# Side-chain recognition between a minibinder and a HEAT repeat protein

The target is a HEAT repeat domain-containing protein from *Emergencia timonensis*, or possibly one domain of it.

Target sequence: MSLQRLKKLCRDDDYYVRYFAIQSFCDVFTRIHGQTAEAKQILITFLQKLIIEEEAGLVRLAIYKGLFLCGDSDASAKIVSLLVDAMKKNDNRFISPALNILCEMTDILPNDLRKQVEFYMGEI

Starting minibinder: SSLEELLLQKSAFNLLIALYGLFGKEKAKAFFAENPDILEAAKAFFEAVEEEKGEDFSEEEIEIIEEFKDEEYEEAYNAVIND

A model of the two together, with the target as the first chain:
């Protein structure tokens, strides 16, 4: 398996495959090329192209997680908004994965957003 | 590089475990039958970590890997014999 193969899976027909592939690609890419501004910008460009085409909310969460980790300051608010929308719709397919992503990010969220996540974690 | 290869093998292993848990046995097997390169990378990661002293895998992860050993053996064996 190659990095290009993993990148191709980010556009697979199955949304679970895209969900895991995006997270894996971002992780492997940053571990190989480092946490440099140049590497982060390459990832931002790639993820911004993916978000334009992506319709599955779960996959959009994974893309926004990647964007946030690359320093996109608007991405964290998008993630919280997606969780709130999933909870309003009572969409259990979304709620558990969205909470798992936000739990991984809780310590790195802005304080106001972290408090919102902790509040919704308490509601569940 | 060997670091890149190991990281990609780890990603393949995590994908195998995640998709098996989400798809269940039959759909996961169908996916990896069409993607044998990912399955081989996942097995290579399991073998490499198993050789590095200490057991880092859960019983569930071991059972999942075992489900794919016999199927791949039969496919490779049949391909050789039928050629």
């Amino acid at each position: 398996m190659s990095l290009q193969r993993l990148k191709k899976l980010c556009r697979d027909d199955d949304y679970y495959v895209r969900y895991f592939a995006i997270q894996s690609f971002c992780d492997v890419f940053t571990r190989i090329h480092g946490q440099t501004a140049e590497a982060k910008q390459i990832l931002i460009t790639f993820l911004q192209k993916l978000i334009i085409e992506e319709e599955a909310g779960l996959v959009r969460l994974a893309i926004y997680k990647g964007l946030f980790l690359c320093g996109d300051s608007d991405a964290s608010a998008k993630i919280v908004s997606l969780l709130v929308d999933a909870m309003k719709k009572n969409d259990n397919r979304f709620i558990s994965p969205a909470l798992n992503i936000l739990c991984e990010m809780t310590d790195i969220l802005p304080n106001d957003l972290r408090k919102q996540v902790e509040f919704y974690m308490g509601e569940i | 590089s060997s670091l890149e290869e190991l990281l990609l093998q780890k990603s393949a292993f995590n994908l195998l475990i995640a998709l098996y848990g989400l798809f269940g046995k039959e759909k996961a097997k169908a996916f990896f039958a069409e993607n044998p390169d990912i399955l081989e990378a996942a097995k290579a990661f399991f073998e490499a970590v198993e050789e590095e002293k200490g057991e880092d895998f859960s019983e569930e992860e071991i059972e999942i890997i075992e489900e794919f050993k016999d199927e791949e053996y039969e496919e490779a064996y049949n391909a050789v014999i039928n050629d």

All structures and judgments of binding here come from computation, not from experiment.

## Helix 1 and the target's N-terminal region

The first mutant, L8→Y in the binder's helix 1, ranks far lower than the starting design. L8 nestles among target S2, L3 and V28, whereas the tyrosine version cannot be placed reliably on the target. A site that suits a branched aliphatic side chain may lack room for a rigid ring with a polar tip. The starting sequence remains the working design.

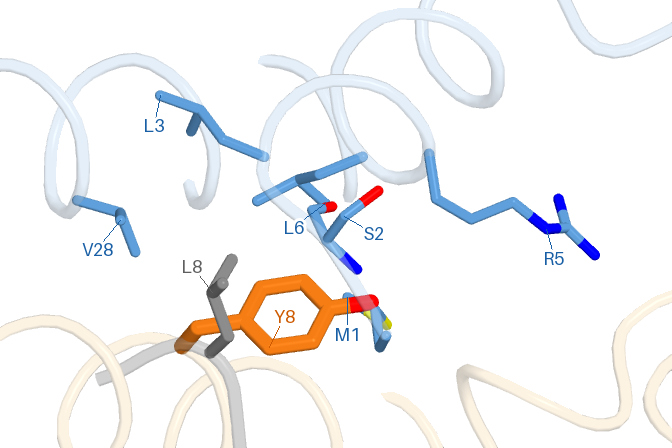
L8→Y, laid onto the earlier design's pose, with the old side chain in gray, the new one in orange and target residues, including S2, L3 and V28, in blue. Here and below, any dashes link polar atoms that lie close in one sampled model; some don't hold up in repeat predictions, and the text doesn't count them.

For L7→V + L19→F + F31→P, the predicted effect is strongly negative. In helix 1, binder L7 normally lies against target V28 and R31, and binder L19 against target Y16 and V17. Binder F31 reaches the same valine from helix 2. The mutant has no dependable binding mode. Proline may disrupt helix 2 and the resized side chains may fit poorly, but their effects cannot be separated.

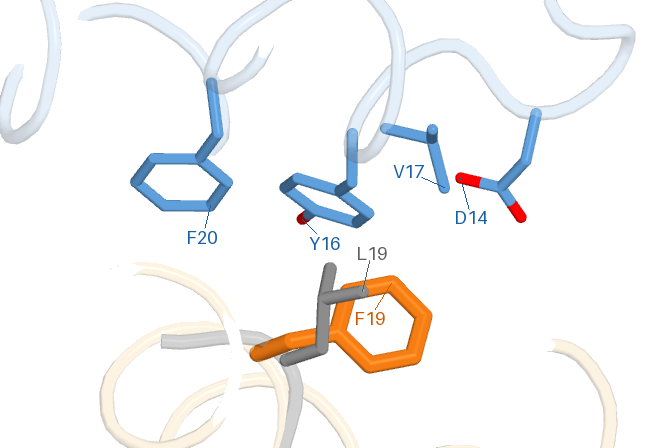
L19→F, laid onto the earlier design's pose, beside target D14, Y16, V17 and F20.

A12→E, a single swap in helix 1, also ranks far lower. The alanine's methyl group rests on target M1, and with glutamate no convincing complex emerges. A longer, charged side chain is probably hard to accommodate against this nonpolar partner.

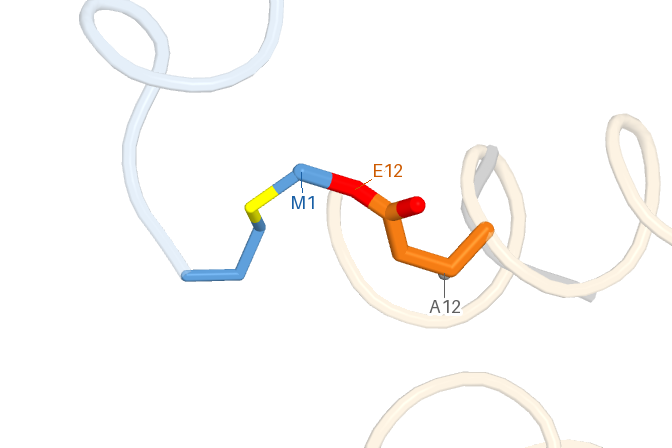
A12→E next to target M1.

Combining E4→M + L7→F + L19→Q has a large negative predicted effect. These helix 1 positions ordinarily meet target I32, the V28 and R31 pair, and the Y16 and V17 pair, respectively. The mutant's placement is too uncertain to show what replaces those contacts. Crowding by phenylalanine and the polarity of glutamine are both plausible causes, though no swap is isolated.

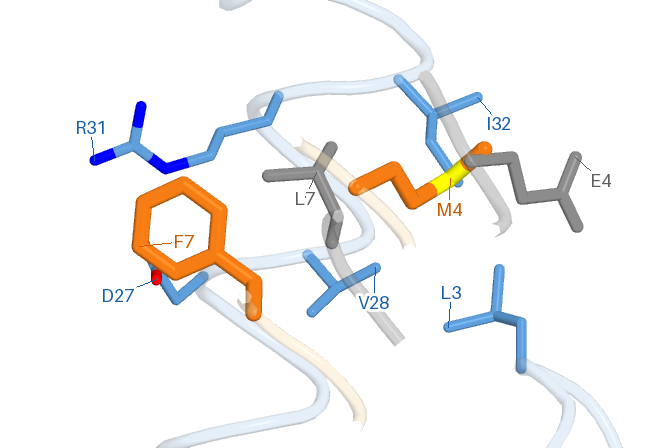
L7→F and E4→M near target V28, R31 and I32.

The mutant L8→A + L19→E + K27→E ranks far lower, again without a reliable bound arrangement. Alanine shortens the side chain that reaches target L3 and V28, while binder E19 brings charge to a position facing target Y16 and V17. In helix 2, an acid replaces the lysine that forms a salt bridge with target D14. Any of these could contribute, and the working design stays as it began.

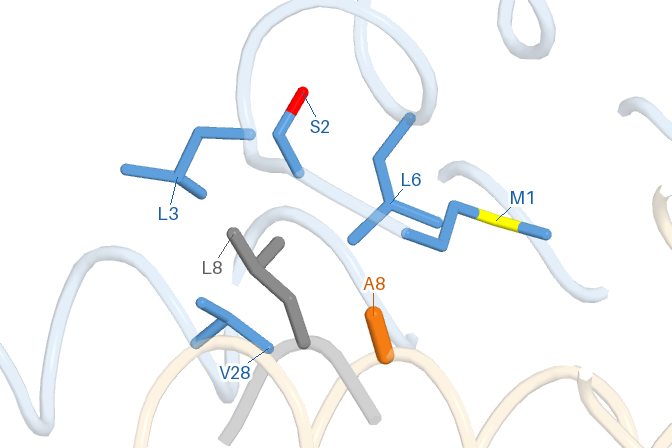
L8→A among target M1, S2, L3, L6 and V28.

## The patches around target Y16 and M1

With L22→R, toward the end of helix 1, the design ranks higher. Leucine lies against target Y16 and F20. Arginine keeps the Y16 contact and adds a hydrogen bond to target Y15, which suggests that its long stem and polar tip suit these tyrosines. The gain comes despite a nearby positive charge, target R93, and the loss of the bridge from binder K27 to target D14. This mutant becomes the working design.

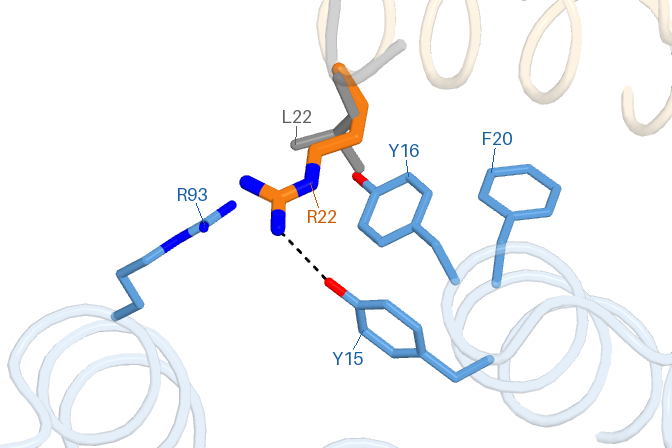
L22→R with target Y15, Y16, F20 and R93.

The predicted effect of R22→E + F23→M + I38→V is strongly positive. Binder E22 still leans on target Y16, giving up the hydrogen bond to target Y15 but removing the like-charge pairing with target R93. Next door, flexible M23 meets target Y15 and Y16, where phenylalanine meets D14 and Y16. In helix 3, the smaller V38 keeps target M1 and lets go of target L9.

Elsewhere, binder L8 gains target M1, binder A18 gains target Y16, and the K27 salt bridge returns. The whole binder may be seating better, although no one swap can be credited. All three pass into the working design.

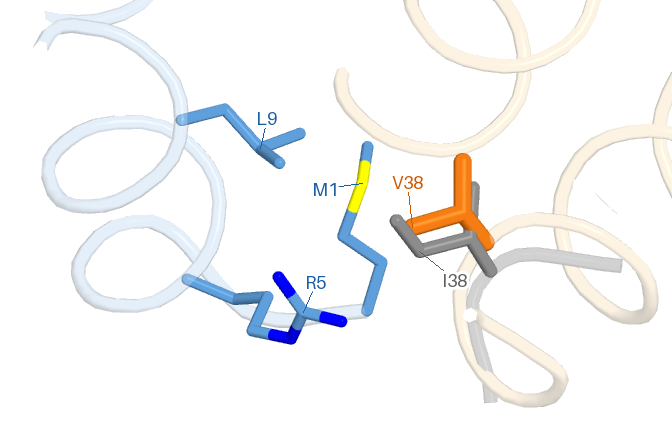
I38→V beside target M1, R5 and L9.

## The surface at target V28 and R31

Against this new working design, L7→S + A30→E + A41→L ranks far lower. Serine puts a small polar group where leucine covers target V28 and R31. Binder A30 in helix 2 has no lasting contact to lose, and A41 in helix 3 only grazes target M1, but larger residues there could disturb the fold. With no trustworthy model of the complex, the cause stays open.

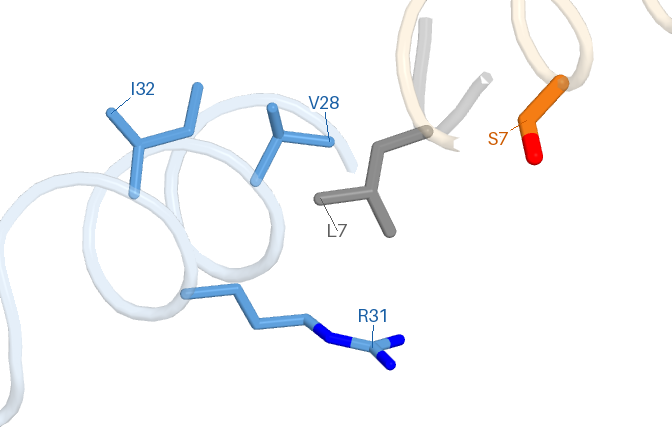
L7→S, laid onto the earlier design's pose, facing target V28, R31 and I32.

On its own, L7→G has a strongly negative predicted effect. Glycine merely brushes target V28 and no longer reaches R31. Farther along helix 1, binder N14 and L15 lose target F20 and binder A18 loses target Y16, and a new hydrogen bond from binder E22 to that tyrosine does not compensate. Leucine appears to help seat the entire helix, through its nonpolar bulk, its greater helix propensity or both.

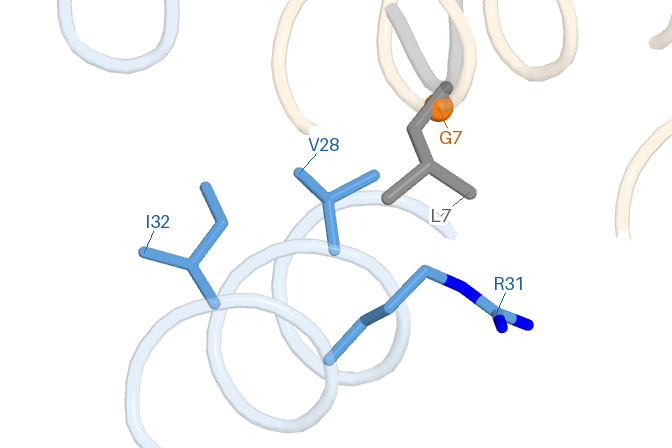
L7→G opposite target V28, R31 and I32.

## Binder loops outside the contact surface

The conservative swap E71→D leaves the ranking about the same. Neither acid at this loop position has a persistent partner on the target, which fits the neutral result. The bridge from binder K27 to target D14 disappears at no evident cost, and the swap is not carried forward.

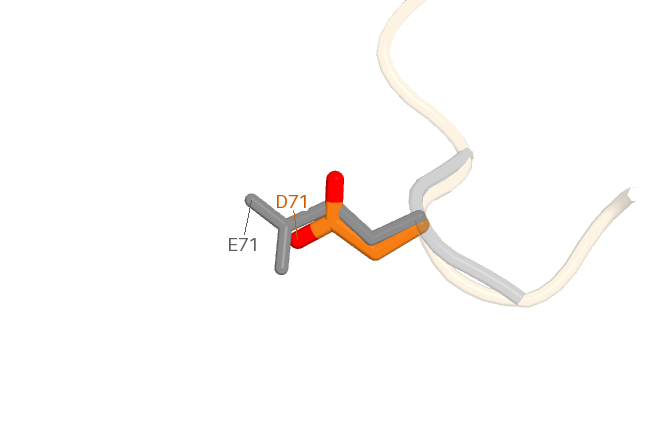
E71→D, with no target residue close enough to be drawn.

D83→N, at the binder's C-terminus, ranks lower. Neither side chain steadily engages the target, yet binder S11 loses its hydrogen bond to target S24, binder M23 parts from target Y16, and the K27 bridge opens. The local contacts do not explain these distant changes. D83 stays.

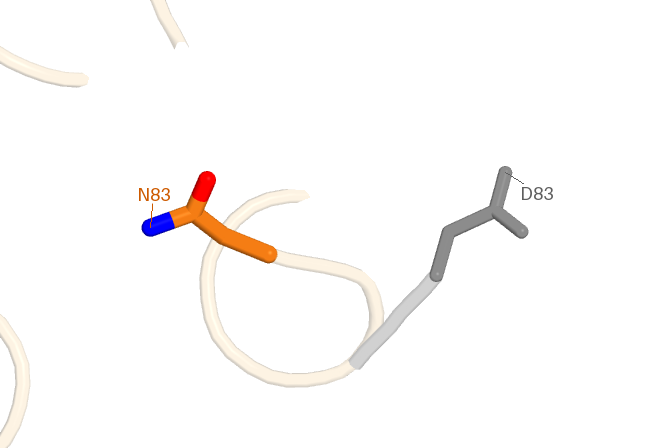
D83→N, with the old binder laid onto the new pose and no target residue near enough to show.

## Polar contacts and their nonpolar neighbors

For N14→H + N35→K + V38→I, the predicted effect is negative. In helix 1, histidine touches target F20 just as asparagine does. The binder's loop residue N35 hydrogen-bonds to target R5, whereas lysine, unable to accept such a bond, only skims target R5, L9 and D12. Restoring isoleucine in helix 3 extends its contact from target M1 to R5 and L9.

Meanwhile, binder A18, M23 and K27 lose target F20, Y16 and D14, respectively. Broader contact at one position evidently need not improve the whole interface, and none of these swaps is kept.

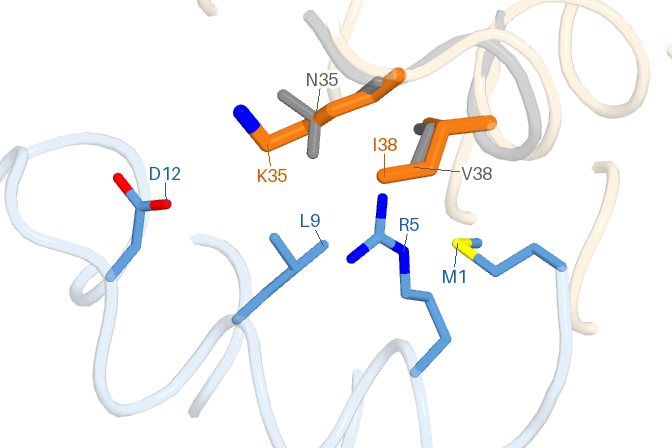
V38→I and N35→K with target M1, R5, L9 and D12.

The helix 1 mutant K10→Y + S11→R + M23→I ranks lower than the working design. Tyrosine removes a positive charge near target R31 but finds no stable partner. Binder R11 trades serine's hydrogen bond to target S24 for packing against S24 and D27 and a salt bridge to the latter, while bringing its own charge close to target R31. The β-branched I23 leaves target Y15 and Y16 and hardly reaches D14, which also loses its bridge to binder K27. Together, the losses seem to outweigh the new ion pair.

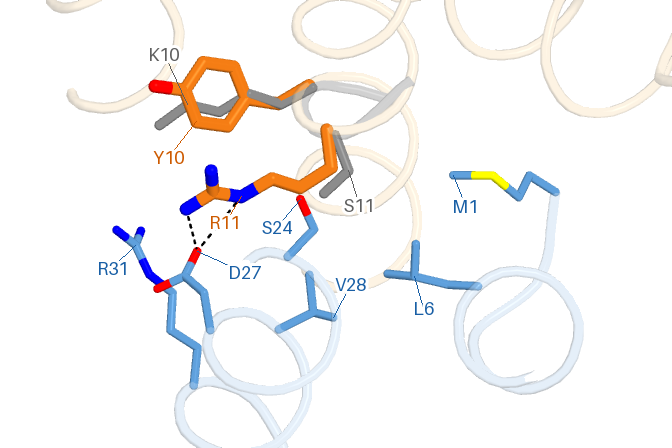
S11→R and K10→Y near target S24, D27, V28 and R31.

A large negative predicted effect follows E4→A + F31→A + E67→P. In the working design, binder E4 rests on target I32, binder F31 covers target L9 and V17, and E67 in helix 4 forms a salt bridge with target R31. The alanines trim contacting side chains, while proline removes the charge and may distort its helix. No credible bound geometry remains to show which matters most.

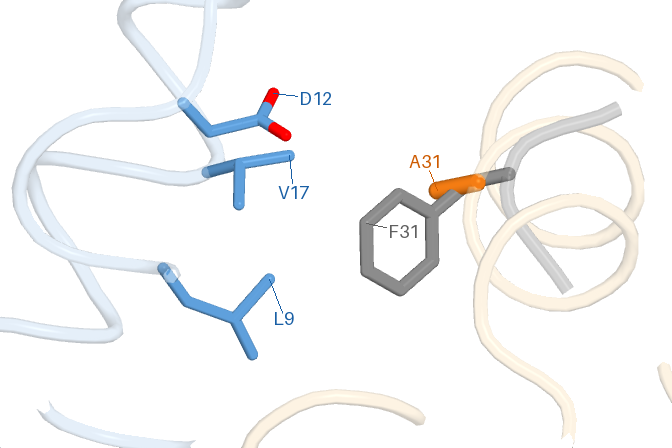
F31→A beside target L9, D12 and V17.

## The aromatic face at target Y16 and F20

E22→V has an essentially neutral predicted effect. Valine sits against target Y16 as glutamate does, so this helix 1 position seems not to need a negative charge. Any benefit from the earlier R22→E swap may instead reflect removing arginine from the vicinity of target R93. The working design retains E22.

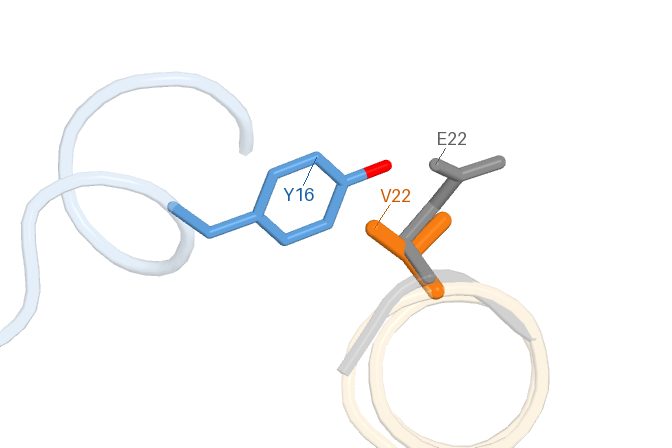
E22→V against target Y16.

Shortening a side chain in the middle of helix 1 with L15→A gives a mutant that ranks lower. Alanine still touches target F20, but binder L19 loses target V17 and binder K27 loses target D14. Leucine's bulk against the aromatic ring may hold the helix in a position that supports those other contacts, and L15 is kept.

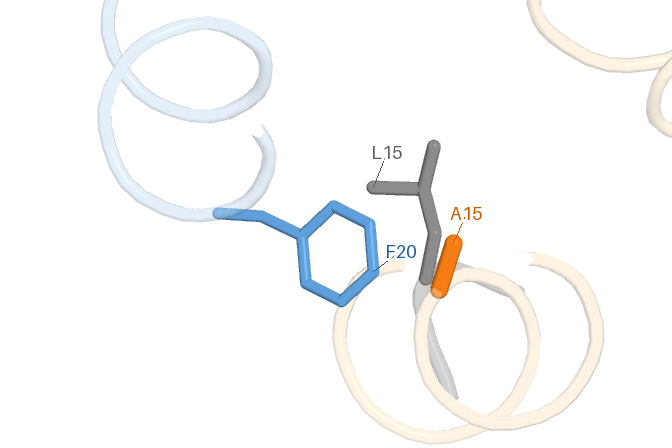
L15→A against target F20.

## The interface as a whole

The best design overall carries L22→E + F23→M + I38→V relative to the start. It ranks far higher than the starting minibinder, and its interface is predicted with confidence.

Final sequence: SSLEELLLQKSAFNLLIALYGEMGKEKAKAFFAENPDVLEAAKAFFEAVEEEKGEDFSEEEIEIIEEFKDEEYEEAYNAVIND

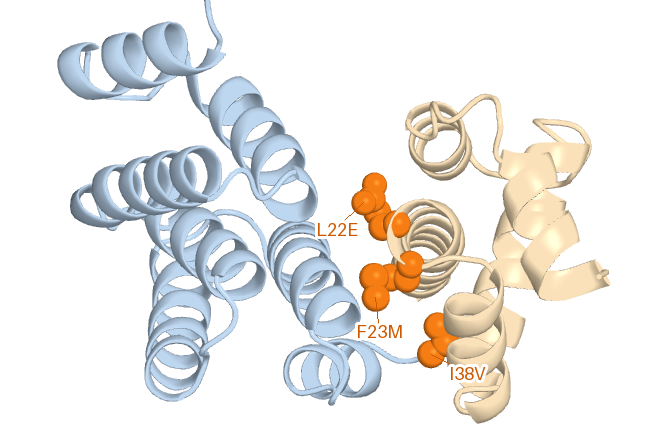
The whole final complex, with the target in pale blue, the binder in pale orange and side chains that differ from the start as orange spheres.

The predictions favor a binder whose helix 1 presents nonpolar side chains of well-matched size. Single swaps give the clearest support to leucine at 7 against target V28 and R31, leucine at 8 among the target's N-terminal residues and V28, a small alanine at 12 against target M1, and leucine at 15 on target F20. Combined swaps give less direct support to L19 and F31 around target V17, flexible M23 against target Y15 and Y16, and compact V38 on target M1. Binder position 22 is more tolerant, with glutamate and valine faring alike.

Polar contacts complete the modelled interface: binder S11 with target S24, binder N35 and D37 with target R5, and binder E67 with target R31, though none is tested alone. The bridge from binder K27 to target D14 comes and goes, making it a poor guide to rank by itself.

For predicted binding, the changes to avoid are glycine at 7, tyrosine at 8, glutamate at 12 and alanine at 15. Prolines within helices and polar replacements for L19 also warrant caution, although they appear only alongside other swaps.